Client: What surface does the binder cover on this archaeal transcriptional regulator?

Consultant: It covers several loops, neighbouring strands and part of a helix, a surface mixing glutamates and arginines with tryptophan and valine. All the structures and outcomes we discuss are computed predictions, untested by experiment.

Client: The target sequence is: MKHIRRVREYLRRTPVADFRSISLLLPDRGYASVLMNHLLRRGEVRRISRGYYTVHSDPSLLVYCLKPAYLGLQDALSFHNLWEQETVPVILTTRRVRVGVREVLGQNVWVRRISPRYFFGYEYLRSGELLLPVSDLEKTLIDLVYFGEMREELVGEFRRRVNREKLERYLRRYEPSFRGRVLGLLE

The starting minibinder is: MRKHIRRIEEYFKSRGLRFRLLRFRKGKNTVDFVVETDDGTKYFFSFLRDRGREYLMRYRLRPR

Structure prediction before any mutation:
């Protein structure tokens, strides 16, 4: 069973594995299909979406299926300890996919679209044993304002914590009126 | 809006807390409530509508 051991080792070190990558470890696609169905029936792996597999149970892993993407907005507020979340992951993607709520691993995930022009300012953060791409604090503020979802109650925390120079560098990519709107919140 | 307020009431009733509504906002895809419980804690209740279904997103503000 050298093939099954190779796939298991790959799945242990890879948060989300696509079928094409798995197939390259194996003799052919037919073998890969049979093997992955076997592992699914045994409960050793889970299917996040068509052609994507994981050994983990975190629905945030959909972010790896929708690359280029990161976790942002309301979800990022929790990663940065601005509030406690009792909700679904929020994914920002540049891919031309259906936006809205998806069910992933029995849980809901909110998929939203962001322009490639504004796809920047994320970092990899640890969540349990996983590393996930999440907007940094400054980009989280910018995205909240851009999506019309910034809350007055959060202004004080952002004012205290954002790096002003970094925020201004990010805002150079935006229209002057939008830039003024973000900076005005912090004054 | 009455059904959303009732869900918020049920949430805090099960926790033995009273609350007051601070703010209500109707967005494109959400209906948002900011409430404050007797201990001064603020909560955001956001009711997201997507293709005929409604999903509750709830956040607790904890200044540190």
């Amino acid at each position: 069973m050298k093939h099954i051991r190779r796939v298991r080792e790959y799945l242990r070190r890879t948060p989300v594995a696509d079928f094409r990558s798995i197939s390259l470890l194996l003799p052919d696609r037919g073998y890969a299909s049979v093997l992955m169905n076997h592992l699914l029936r045994r409960g050793e792996v889970r299917r996040i979406s068509r052609g994507y597999y994981t050994v983990h149970s975190d629905p945030s892993l959909l972010v790896y299926c929708l690359k280029p993407a990161y976790l942002g907005l309301q979800d990022a507020l929790s990663f940065h300890n601005l509030w406690e979340q009792e909700t679904v992951p929020v994914i920002l993607t540049t891919r031309r996919v259906r936006v809205g709520v998806r069910e992933v691993l029995g849980q809901n995930v909110w998929v939203r679209r962001i322009s490639p022009r504004y796809f920047f300012g994320y970092e990899y953060l640890r969540s349990g044993e996983l590393l996930l791409p999440v907007s940094d604090l400054e980009k989280t503020l910018i995205d909240l304002v851009y999506f019309g979802e910034m809350r007055e109650e959060l202004v004080g925390e952002f004012r205290r914590r954002v790096n002003r120079e970094k925020l201004e560098r990010y805002l150079r990519r935006y229209e002057p009126s939008f830039r003024g709107r973000v900076l005005g919140l912090l004054e | 809006m009455r059904k959303h307020i009732r869900r918020i009431e049920e949430y805090f009733k099960s926790r033995g807390l009273r609350f007051r509504l601070l703010r209500f906002r109707k967005g494109k895809n959400t209906v948002d409530f900011v409430v404050e419980t007797d201990d001064g804690t603020k909560y955001f209740f956001s009711f997201l509508r997507d293709r005929g279904r409604e999903y509750l997103m709830r956040y607790r503000l904890r200044p540190r």

What does the binder substitution Y59L do?

Consultant: It is predicted to diminish binding. In the binder's fourth strand, tyrosine rests against target Q74, W83 and Q85. Leucine keeps W83 and Q85 but loses Q74, which binder M57 picks up. That exchange does not clearly explain the drop. The start remains the running best.

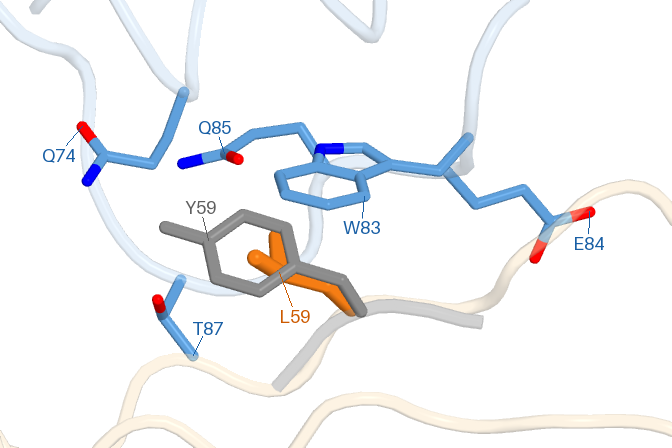
Y59L near target Q74, W83 and Q85, with the old side chain gray, the new one orange and target residues blue. The close-ups each come from a single predicted structure, whose polar contacts are dashed; the description keeps to bonds found in a majority of the models.

Client: And R60M, next door?

Consultant: This candidate is expected to be a stronger binder and becomes the running best. Methionine gives up arginine's salt bridge to target E84 but still lies against it and keeps their backbone hydrogen bond. Binder R64 also gains a salt bridge to target E157. The charge at 60 seems dispensable, though the source of the gain is uncertain.

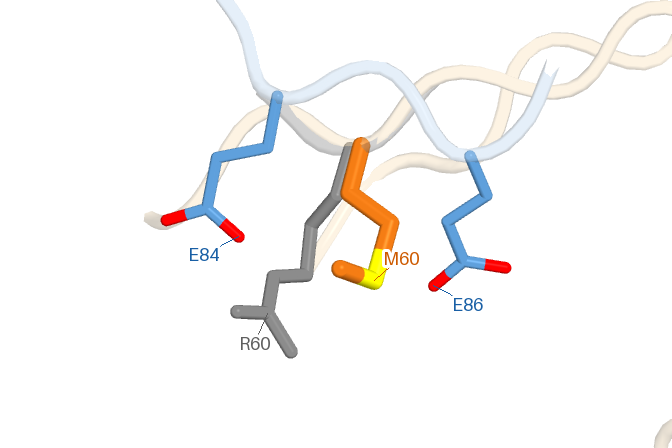
R60M with target E84 and E86.

Client: What about R58G in the same strand?

Consultant: It is predicted to diminish binding sharply, so we keep the running best. Arginine makes a salt bridge and a backbone hydrogen bond with target E86. Glycine loses both, and the binder shifts position. Glycine's flexibility may loosen the strand.

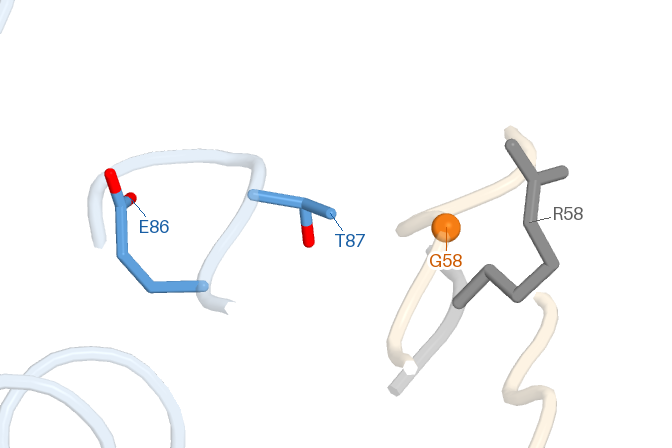
R58G beside target E86 and T87.

Client: How does Y43W fare?

Consultant: Predicted binding is essentially unchanged, and the substitution is not kept. This third-strand tyrosine has no lasting contact with the target, and tryptophan only grazes target E86, so the larger ring probably has little to grip.

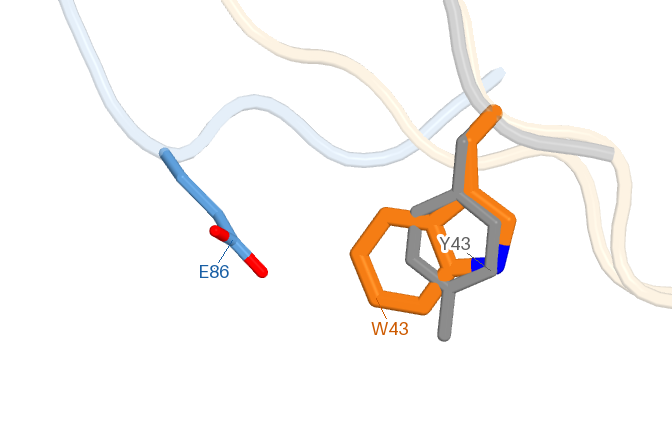
Y43W and target E86.

Client: And S46R, further along that strand?

Consultant: Expect a much weaker binder, leaving the running best as it is. Serine only brushes target R151. Arginine reaches target W110 and forms a salt bridge with E149, but brings its positive charge near target R112 and R151. Binder R58 also loses its backbone bond to target E86. Repulsion and crowding plausibly outweigh the new contacts.

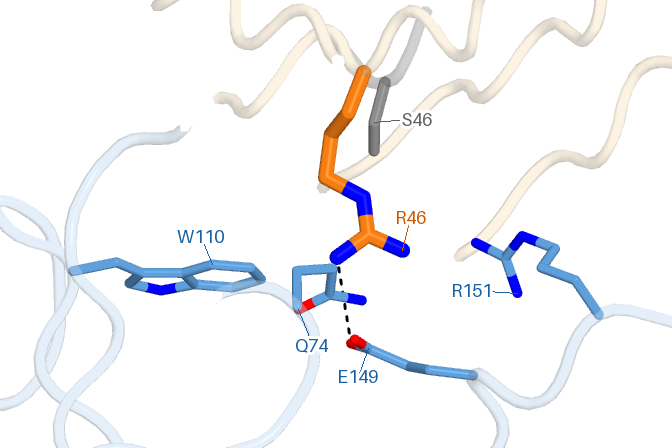
S46R among target W110, E149 and R151.

Client: What happens with R62L?

Consultant: Binding is predicted to diminish greatly, and R62 stays. In the binder's tail, arginine forms a salt bridge with target E84. Leucine instead nestles against target N81, L82, W83 and E84, while binder R58 loses its bonds to target E86. The new packing may pull the adjoining strand out of place.

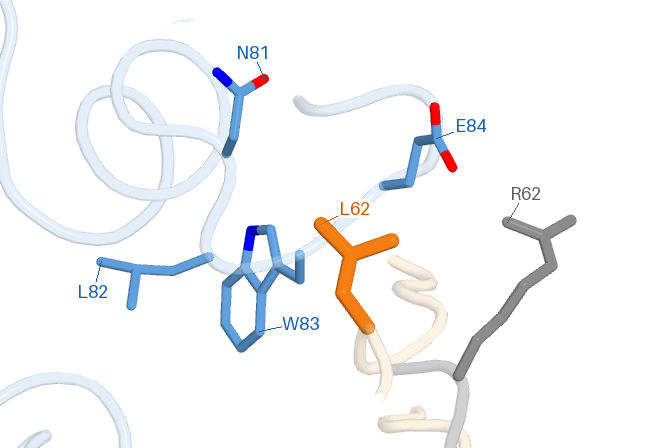
R62L with target N81, L82, W83 and E84.

Client: What does G27R do?

Consultant: It is predicted to boost binding, making R60M+G27R the running best. The glycine, in a binder loop, has no stable target contact. Arginine hydrogen-bonds to the backbone of target G148 and M150 and lies along E149. Its reach and hydrogen-bond donors suit exposed backbone carbonyls, apparently enough to offset the nearby positive charge of target R151.

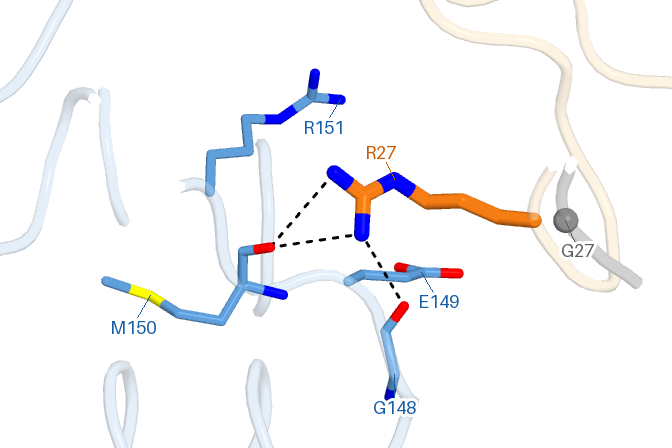
G27R beside target G148, E149, M150 and R151.

Client: Suppose R62L is made on this background?

Consultant: The candidate is again expected to be a far weaker binder and is dropped. Leucine trades the salt bridge to target E84 for contact with N81, L82 and W83, including a backbone bond to L82. Binder R58 loses a backbone bond to target T87. More contact at the tail seems to come at the strand's expense.

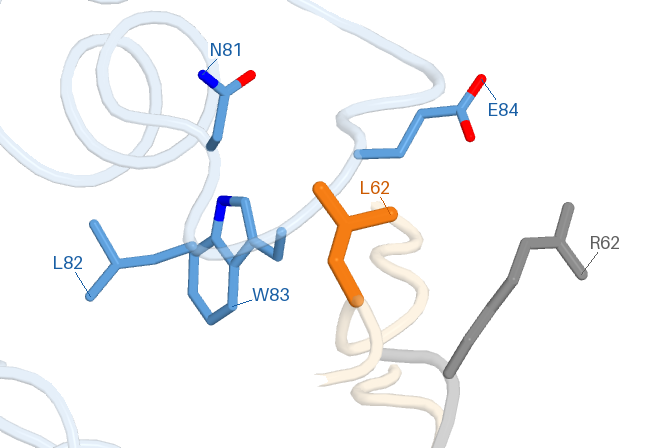
R62L near target N81, L82, W83 and E84.

Client: And R58G, with R27 present?

Consultant: That is also predicted to diminish binding severely, so R58 stays. The salt bridge to target E86 and backbone bonds to E86 and T87 disappear, leaving only a glancing contact. Binder R27 and D50 also slip from target E149 and G100, suggesting that the disturbance spreads.

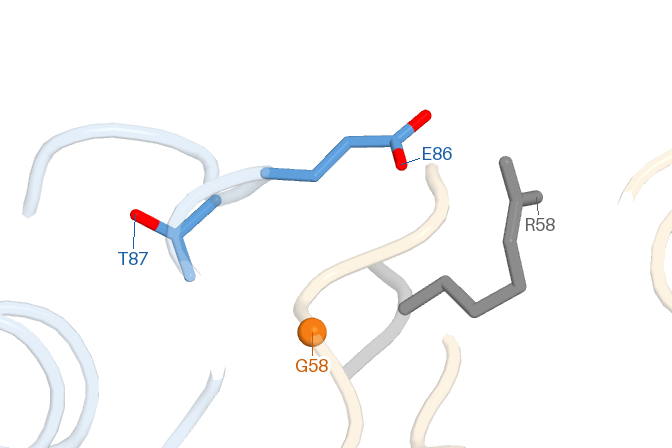
R58G with target E86 and T87.

Client: What about V34A?

Consultant: No real change in binding is predicted, and the running best stands. In the second strand, valine and alanine both touch target E153, so the extra bulk appears unnecessary.

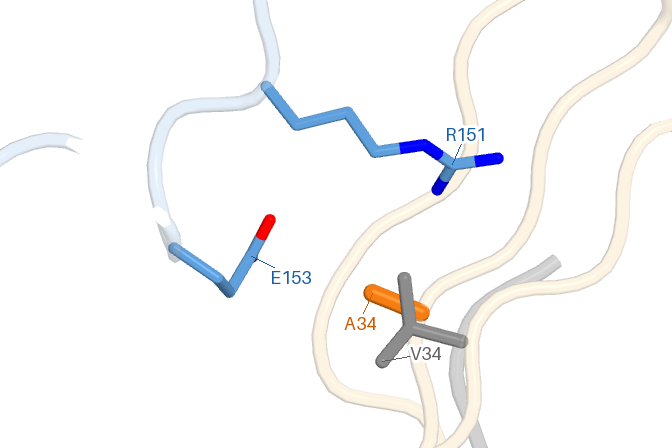
V34A near target R151 and E153.

Client: How does Y59A fare?

Consultant: This candidate is expected to be a stronger binder and becomes the running best. Alanine loses tyrosine's contact with target Q74 and retains W83 and Q85. Leucine does the same with the opposite outcome, so the contacts do not explain it. A small side chain may let the strand settle better, but the backgrounds also differ.

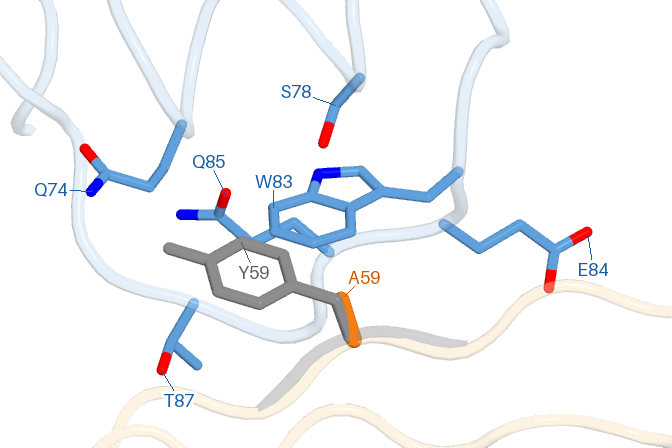
Y59A with target Q74, W83 and Q85 among its neighbours.

Client: And R23T in the first strand?

Consultant: Predicted binding holds about level, and it is not carried forward. Arginine forms salt bridges with target E152 and E153, whereas threonine only skims E153. Those bridges may add little because exposed charges also interact well with water.

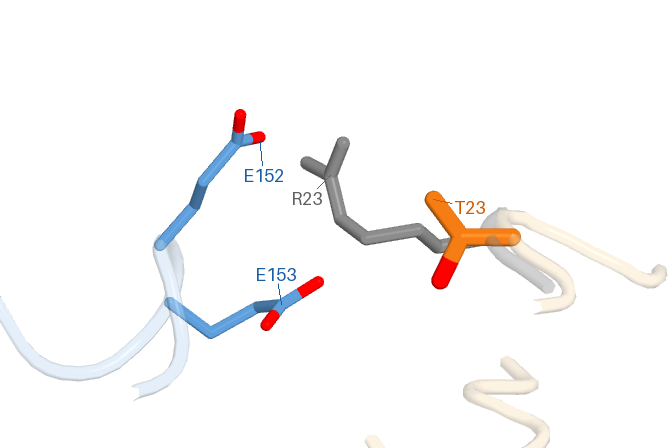
R23T beside target E152 and E153.

Client: What does D32Y do?

Consultant: It is predicted to diminish binding, so D32 stays. This second-strand aspartate forms a salt bridge with target R151. Tyrosine leans on R151 and hydrogen-bonds to target E149, but supplies no countercharge. Binder R27 also loses contacts with target E149 and M150, so both charge and crowding may matter.

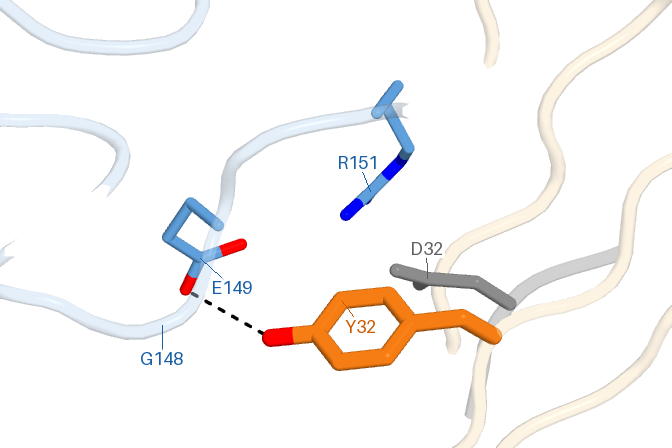
D32Y with target G148, E149 and R151.

Client: What about D50N?

Consultant: The candidate is expected to bind about as well, and the running best is unchanged. In the third strand, both side chains sit against target G100 and V101 and hydrogen-bond to the V101 backbone. Shape and hydrogen bonding seem to matter more than charge here.

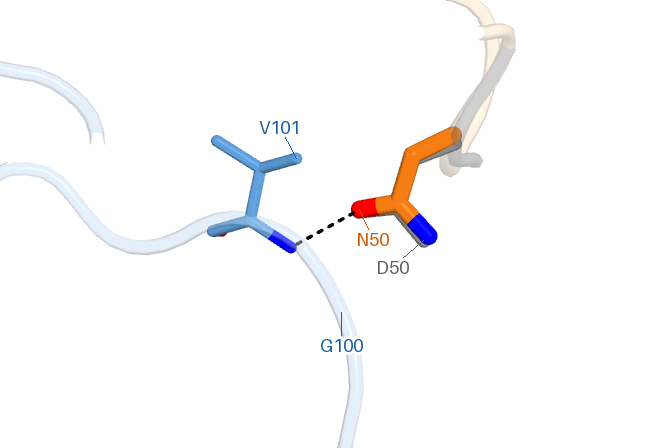
D50N beside target G100 and V101.

Client: And R58L?

Consultant: It is predicted to leave binding much the same and is not adopted. Leucine loses the salt bridge to target E86 but rests against it and preserves the backbone bond. That suggests glycine's penalty comes from losing strand pairing rather than charge.

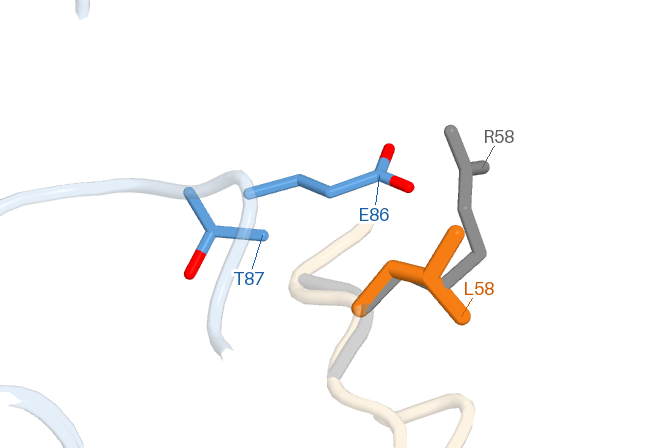
R58L with target E86 and T87.

Client: Which design comes out best overall?

Consultant: G27R+Y59A+R60M, which is expected to be a much stronger binder than the start. Its sequence is: MRKHIRRIEEYFKSRGLRFRLLRFRKRKNTVDFVVETDDGTKYFFSFLRDRGREYLMRAMLRPR

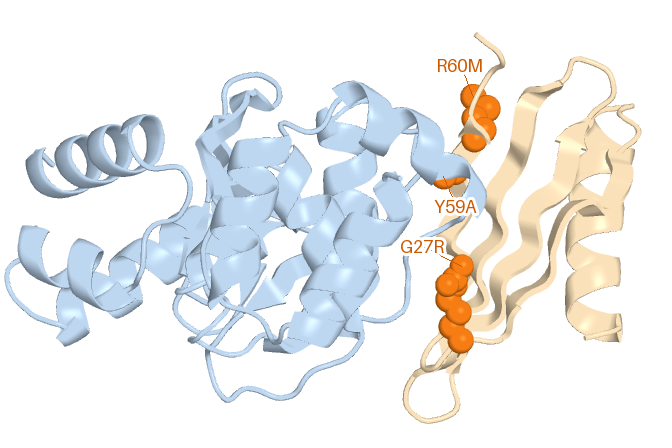
The final complex, with the target pale blue, the binder pale orange and the changed side chains as orange spheres.

Client: So what does this target want from a binder?

Consultant: The predictions favor backbone pairing of binder positions 58 and 60 with target E86 and E84. Arginine or leucine serves at 58, methionine at 60 and alanine at 59. Around target G148 to R151, they favor a long hydrogen-bond donor at binder 27, an acid at 32 and a small residue at 46.

Binder F44, L48, Y55 and M57 cover the target's W83, V101 and W110 in the models, though no candidate varies them. Binder positions 23, 34, 43 and 50 tolerate the substitutions tried.

The predictions disfavor glycine at binder 58, arginine at 46, tyrosine at 32 and leucine at 59 or 62. Arginine is preferred at 62, although its salt bridge does not persist in the final model. Above all, avoid new contacts that come at the cost of the strand pairing.